Target, inosine-5-monophosphate dehydrogenase from Methylophilus (possibly a single domain): MLISQIMTPEVIVASPNDTLRSAARTMLEHDLGILPICENDELIGMLSDRDITIRAVARGLSLDDTRISQLLGTEARYVFDDQTVEEAAHEMKQFQIRRLPVLDRENQLVGIISLADIVMTDETAATEALAGISQPA

Starting binder, a nanobody, numbered sequentially rather than by antibody convention: QVQLVESGGGLVQAGGSLRLSCAASGSIFNALFRGWYRQAPGKQRELVAAILSNGITLYADSVKGRFTISRDNAKNTVYLQMNSLKPGDTAVYYCNLMRTSAGRDYDYWGQGTQVTVSS

The two are predicted to dock like this:
């Protein structure tokens, strides 16, 4: 089963030039814990609500004056839409993440795949993904 | 909020049986799955069994044919029937539940129940 068959193809994203307040409002409005950050339909990073809390709020940065680009790391983890669901599950387990941006082979963001998508559609991939769930330290 | 309470652990001879229970308090509406994990001293926690919202059951290879996961939705409780127990099954057993919304996952864990299998 290919990732393209079960991914969510309409992805809510933010721009690197958006403020952290705008990002947080988007997260609140859509009940999201993580946003893909795109410029010209290309993925350049991921921003989580934890990133905002730890990297901005804890450091006293202004949410109105700090832009997303200032918090982005070096590279986002991703998968391709022509890869298998099992490959996505393996990636989630290996890196302890539960959502992956999905690119096409032209490196355009085309969707997002979640642990929930995998668990409900493929028993083999579900076993791999569930084996990766850890108790908090 | 959801709280999970395990019960049914204890000391048992090899070849014996135990039945673990995990009662959930609070709303478990939209739970994606409920499961059992175990952790032996010096080892990483491992999946034992899970029951998905659609009723599909998953088992670790080491317990297939010996353990059965089931649920009682009226009591918000999942069970793990453990038969033909071996000393290698000795561990703390944790029940687990994950709820998901459009963009967030919520994990809940019990405090664990000890299972000890003597030879």
């Amino acid at each position: 089963m290919l990732i393209s068959q079960i991914m969510t193809p309409e992805v809510i994203v933010a721009s690197p030039n958006d403020t952290l307040r705008s990002a947080a409002r988007t997260m609140l409005e859509h009940d999201l814990g993580i946003l893909p950050i795109c410029e010209n339909d290309e993925l350049i990073g991921m921003l989580s609500d934890r990133d905002i809390t730890i990297r901005a709020v804890a450091r006293g940065l202004s949410l109105d004056d700090t832009r997303i680009s200032q918090l982005l790391g070096t590279e986002a983890r991703y998968v391709f839409d022509d890869q298998t669901v099992e490959e996505a599950a393996h990636e989630m387990k290996q890196f302890q993440i539960r959502r992956l941006p999905v690119l096409d082979r032209e490196n355009q963001l085309v969707g997002i795949i979640s642990l929930a998508d995998i668990v409900m559609t493929d028993e083999t991939a579900a076993t791999e993904a569930l084996a990766g769930i850890s108790q908090p330290a | 909020q959801v709280q999970l309470v395990e019960s049914g652990g204890g000391l048992v001879q090899a070849g014996g049986s135990l039945r673990l229970s995990c009662a959930a308090s609070g709303s478990i509406f939209n739970a994606l799955f409920r499961g059992w994990y175990r952790q032996a001293p010096g080892k990483q926690r491992e999946l034992v069994a899970a029951i998905l919202s659609n009723g599909i059951t998953l088992y670790a290879d080491s317990v297939k044919g010996r353990f059965t996961i089931s649920r009682d939705n009226a009591k918000n409780t999942v069970y793990l029937q453990m038969n033909s127990l071996k000393p290698g099954d000795t561990a703390v057993y944790y029940c687990n539940l994950m709820r998901t919304s459009a963009g967030r996952d919520y994990d809940y864990w019990g405090q664990g129940t000890q299972v000890t299998v003597s030879s």

The site had two parts. A largely hydrophobic stretch of the target, from Leu115 to Gln135 and mostly helical, met the binder's CDR1, CDR2 and framework. Beside it, the target's charged Asp31, Asp49, Arg98 and Arg99 faced CDR3.

All structures and binding effects here were computed, not measured. Each candidate was built on the best design so far, called the reference.

## Candidate 1

L32M replaced a CDR1 leucine resting on the target's Ala116, Val119 and Met120. Carrying it, the binder was predicted to bind less well than the reference. Methionine reached Leu115 but left Met120, and the binder's Arg45 lost its hydrogen bond to Gln135. Leucine's branched shape probably fitted better.

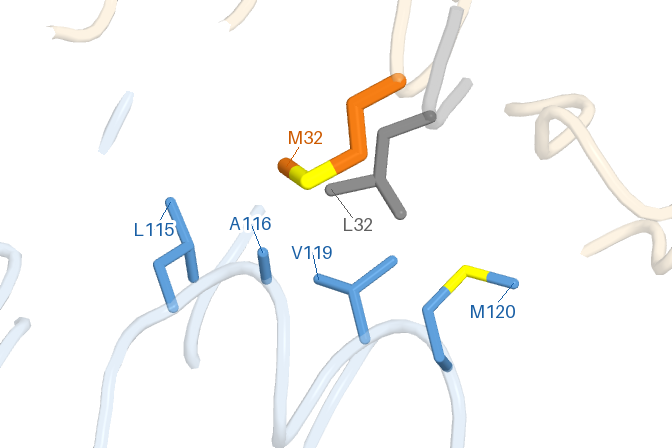
L32M beside the target's Leu115, Ala116, Val119 and Met120, with the old side chain gray, the new orange and the target blue. Throughout, dashed lines are the polar contacts of just the one model drawn; the text goes by what most predictions agree on, which may be fewer bonds.

## Candidate 2

A50G+M98E+S101G+G103R changed Met98, which lay against the target's Leu115, and three residues that only grazed the target. We expected binding far weaker than the reference's. No reliable pose emerged; a carboxylate beside Leu115 was one plausible cost.

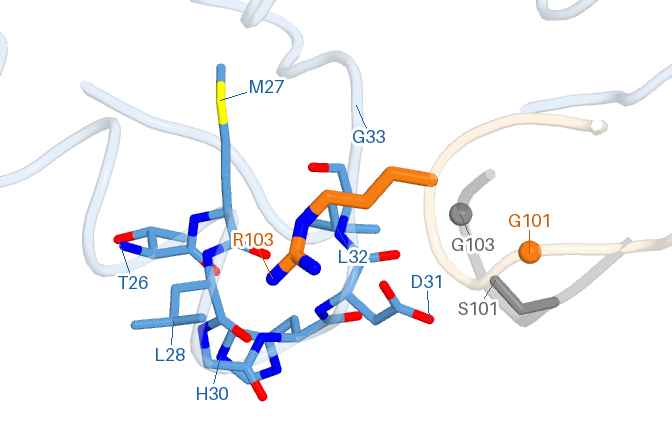
G103R and S101G, overlaid on the reference pose near the target's Asp31 and Gly33.

## Candidate 3

F33Y+L52W+A102E+R104E altered residues touching, respectively, the target's Leu130 and Ile133, Val119, Asp31 (faintly), and Gly33 and Asp49. Interaction was predicted to be strongly disfavoured. The binder could not be placed confidently, perhaps because two glutamates now faced aspartates, one replacing the arginine paired with Asp49.

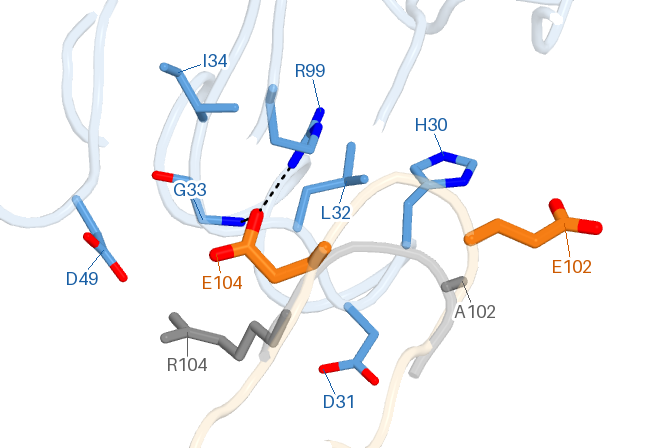
R104E and A102E near the target's Asp31, Asp49 and Arg99.

## Candidate 4

L52V+I56K changed CDR2 residues lying on the target's Val119 and Glu123. Modelled binding was essentially unchanged. Valine kept the Val119 contact, so a smaller hydrophobe apparently sufficed, while lysine merely brushed Glu123 and its neighbours.

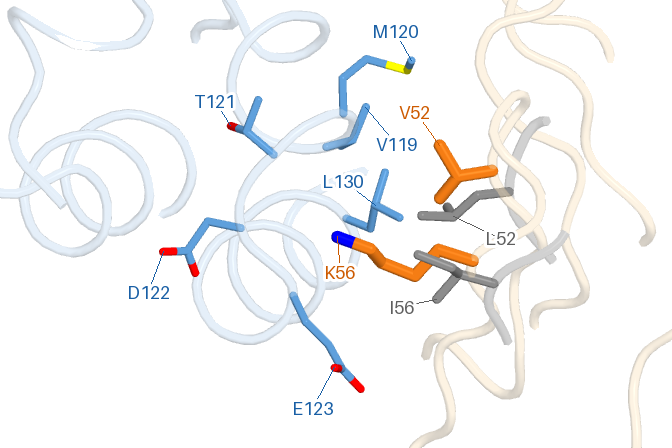
L52V and I56K with the target's Val119 and Glu123.

## Candidate 5

L32I+I56M+L58R+R104K replaced three hydrophobes along the target's Ala116–Ala126 stretch and the arginine paired with Asp49. Expected binding was on par with the reference's. However, the binder docked differently: Ile32 met the target's Arg55, Arg58 hydrogen-bonded to Asp65 and Gln70, and Lys104 to Gln96. The tie therefore said little about the original site.

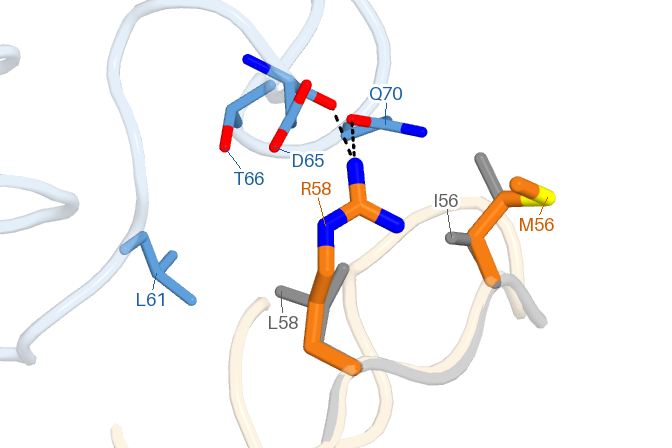
L58R and I56M near the target's Asp65 and Gln70, with the old binder overlaid on the new pose.

## Candidate 6

L32A shortened the leucine covering the target's Ala116, Val119 and Met120. The prediction was that interaction would be disfavoured. Alanine scarcely reached Val119, and although the binder's Met98 and Thr100 settled against Ala116, contacts with Met120 and Gln135 vanished. This patch seemed to need leucine's bulk as well as its shape.

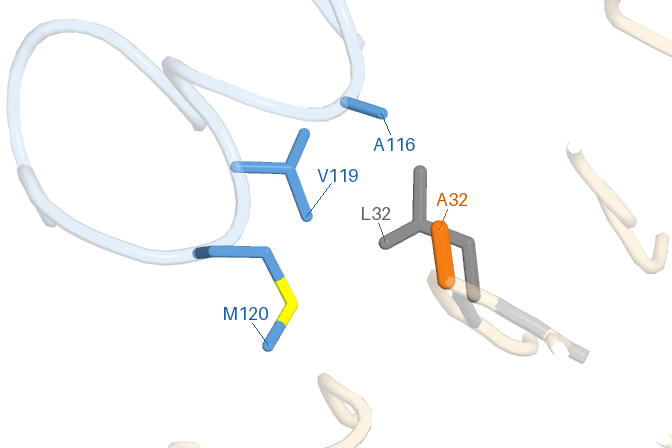
L32A with the target's Ala116, Val119 and Met120.

## Candidate 7

D107L replaced a CDR3 aspartate salt-bridged to the target's Arg98. Predicted binding improved, and this became the reference. Leucine packed against Ile133, while the binder's Met98 gained contact with Arg98. Exposed salt bridges compete with water, so burying hydrophobic surface was probably worth more.

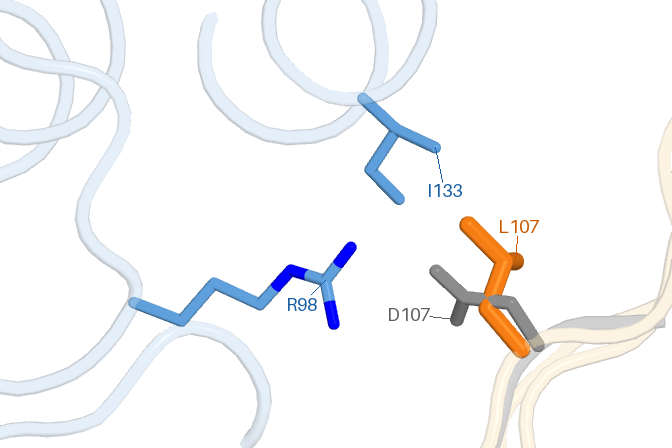
D107L with the target's Arg98 and Ile133.

## Candidate 8

I56T+A102P changed Ile56, by now without a steady contact, and Ala102, which skimmed the target's Asp31 and Arg99. We expected stronger binding, and both replacements were carried forward. Thr56 rested on Glu123, Pro102's backbone hydrogen-bonded to Arg99, and the binder's Arg45 reached Pro136. Proline may have steadied CDR3, though either replacement could have contributed.

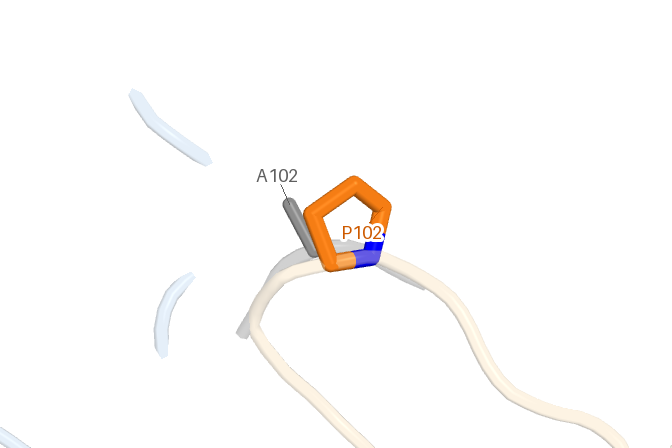
A102P, with no target residue close enough to draw.

## Candidate 9

L32I+M98Q+G103Y+D105W altered Leu32 on its hydrophobic patch, Met98 on the target's Arg98 and Leu115, Gly103 bonded backbone-to-backbone with Gly33, and Asp105 paired with Arg98 and Arg99. Computed interaction was heavily disfavoured. No dependable pose remained, possibly because two large rings crowded CDR3 and its salt bridges to the arginines were lost.

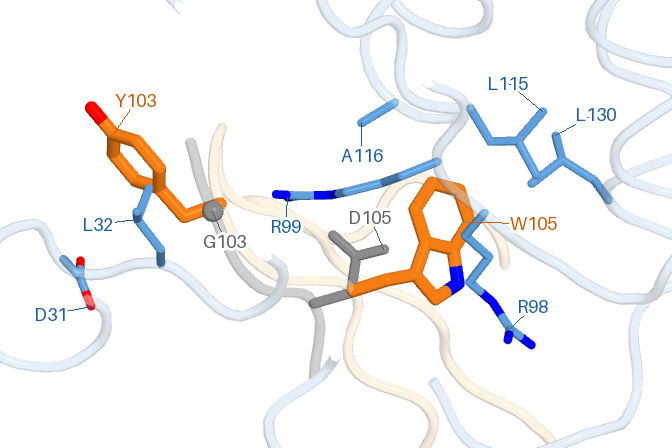
G103Y and D105W near the target's Asp31, Arg98 and Arg99.

## Candidate 10

P102G removed the proline whose backbone bonded to the target's Arg99. Relative to the reference, predicted binding was impaired. Glycine made only glancing contacts, and the flanking Ser101 and Gly103 lost their backbone hydrogen bonds to Arg99 and Gly33. This suggested that proline's rigidity organised the whole loop tip.

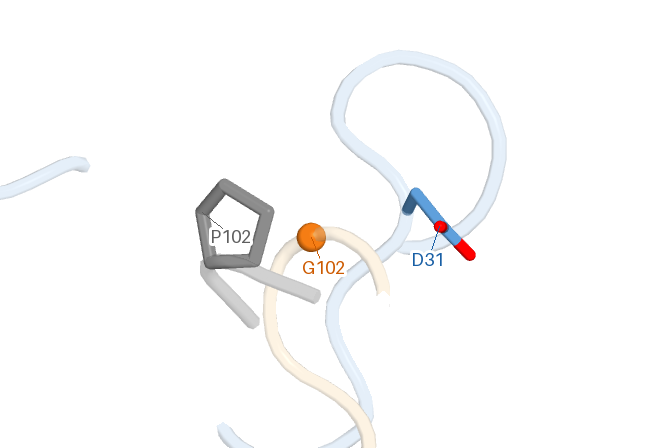
P102G near the target's Asp31.

## Candidate 11

F33K replaced the CDR1 ring lying on the target's Leu130 and Ile133. Expected binding was much weaker. This single replacement left no credible pose, probably because a flexible, charged chain could not substitute for a ring on hydrophobic surface.

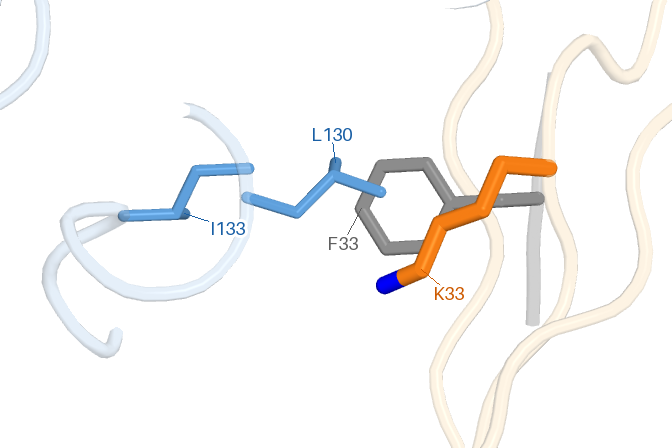
F33K with the target's Leu130 and Ile133.

## Candidate 12

L32Y+F33N+R104T+D105L changed both hydrophobic CDR1 contacts, along with Arg104 and Asp105, which paired with the target's Asp31 and Asp49, and Arg98 and Arg99, respectively. Modelled interaction was sharply disfavoured. The pose became uncertain, and with both parts of the site disturbed, no single cause could be assigned.

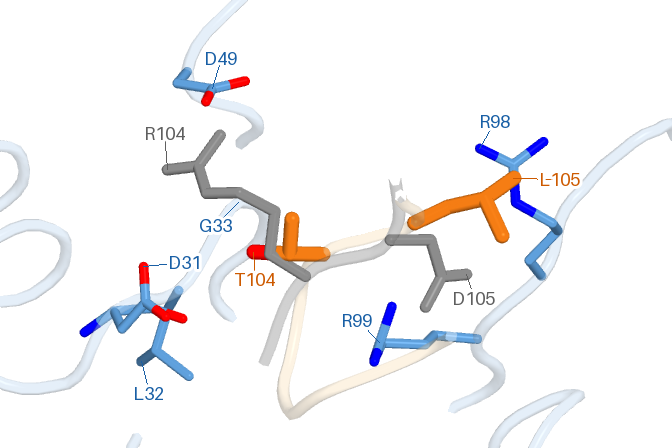
R104T and D105L, overlaid on the reference pose near the target's Asp31, Asp49, Arg98 and Arg99.

## Candidate 13

F33Y+L52V+T100S+S101T changed Phe33 on the target's Leu130 and Ile133, Leu52 now on Met120, Thr100 grazing Arg99 and Ala116, and Ser101 hydrogen-bonded to Asp31 and Arg99. Predicted binding improved, making this the reference. Tyr33 kept the ring's contacts, Val52 met Val119, Thr101 retained only the Arg99 bond, and Arg104 nestled against the target's Asp31–Gly33 loop. That closer fit may have helped, but no replacement could be credited alone.

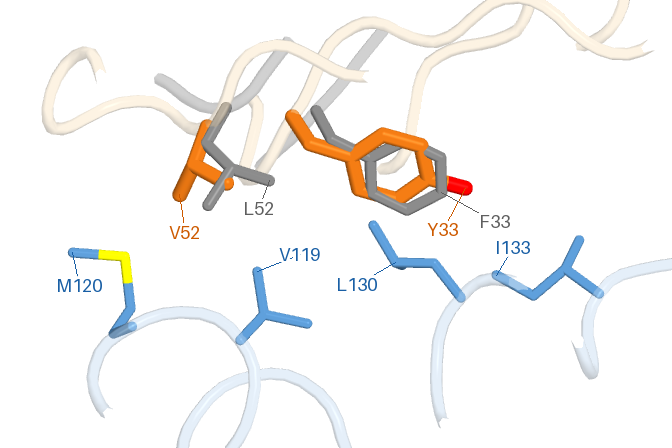
F33Y and L52V with the target's Val119, Met120, Leu130 and Ile133.

## Candidate 14

Y33F+V52F+G103N+Y106K altered residues touching, respectively, the target's Leu130 and Ile133, Val119, Gly33 and, lightly, Asp31. We expected far weaker binding. No convincing pose was found. Phe33 had served earlier, so added bulk at 52 or 103 seemed a likelier cause.

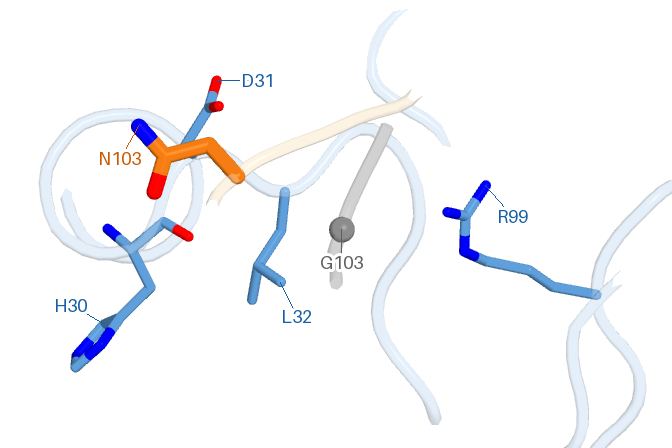
G103N, overlaid on the reference pose near the target's Asp31 and Arg99.

## Candidate 15

L32M+V52S+S53G+T56S changed residues facing the target's Ala116, Val119, Met120 and Glu123. Interaction was computed to be greatly disfavoured. The binder had no well-defined placement. L32M had already cost something alone, and trimming CDR2 probably uncovered more of this helix.

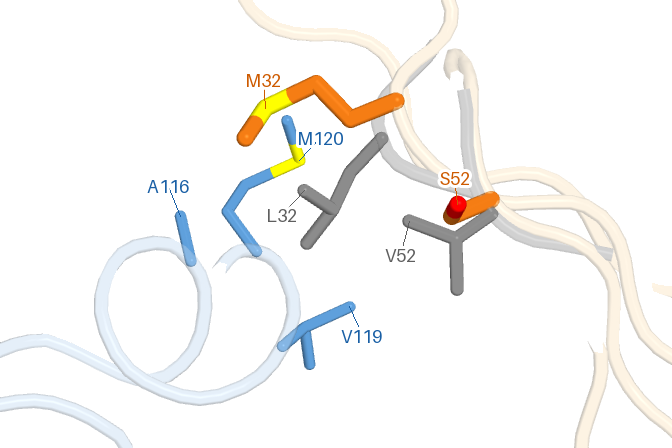
L32M and V52S, overlaid on the reference pose beside the target's Ala116, Val119 and Met120.

## Candidate 16

Y33F+S53I+L58N+M98L changed Tyr33 on the target's Leu130 and Ile133, Ser53 grazing Met120, Leu58 on Glu123 and Ala126, and Met98 on Arg98 and Leu115. Predicted binding was severely impaired. Phe33 kept its contacts, Ile53 gained Met120, and Asn58 shifted to Leu130 and a hydrogen bond with Thr127, but Leu98 hardly reached Leu115. Lost packing at 58 and 98 may have outweighed the gains.

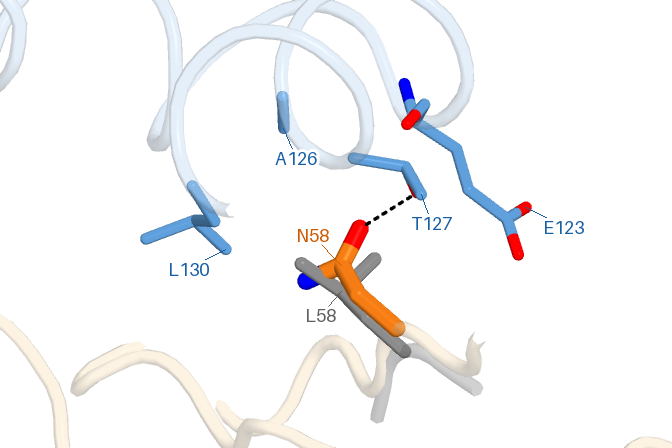
L58N with the target's Glu123, Ala126, Thr127 and Leu130.

## What the predictions favoured

Candidate 13 was the best overall, carrying F33Y+L52V+I56T+T100S+S101T+A102P+D107L. It was predicted to bind far better than the start, with moderate confidence in its interface.

Final sequence: QVQLVESGGGLVQAGGSLRLSCAASGSIFNALYRGWYRQAPGKQRELVAAIVSNGTTLYADSVKGRFTISRDNAKNTVYLQMNSLKPGDTAVYYCNLMRSTPGRDYLYWGQGTQVTVSS

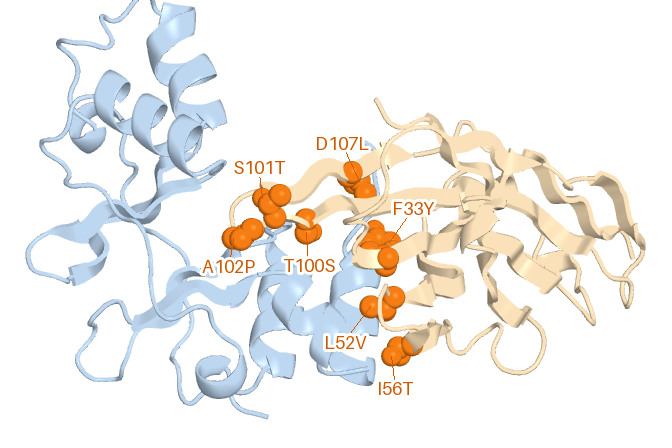
The final complex, with the target pale blue, the binder pale orange and side chains differing from the start as orange spheres.

On the hydrophobic stretch, the predictions favoured leucine at binder position 32 over the target's Ala116, Val119 and Met120, an aromatic ring at 33 over Leu130 and Ile133, and leucine at 107 against Ile133. A modest aliphatic residue at 52, Leu58 and Met98 completed this surface.

On the charged part, they favoured proline at 102 in a loop bonding through its backbone to the target's Arg99 and Gly33. The best design also kept Gly103, Arg104 facing Asp31 and Asp49, and Asp105 facing Arg99, though these three were never varied alone.

The clearest things to avoid were lysine at 33, alanine or methionine at 32, and glycine at 102. Large rings at 52, side chains at 103 and loss of charge at 104 or 105 also accompanied poor predictions, but only in combination with other replacements.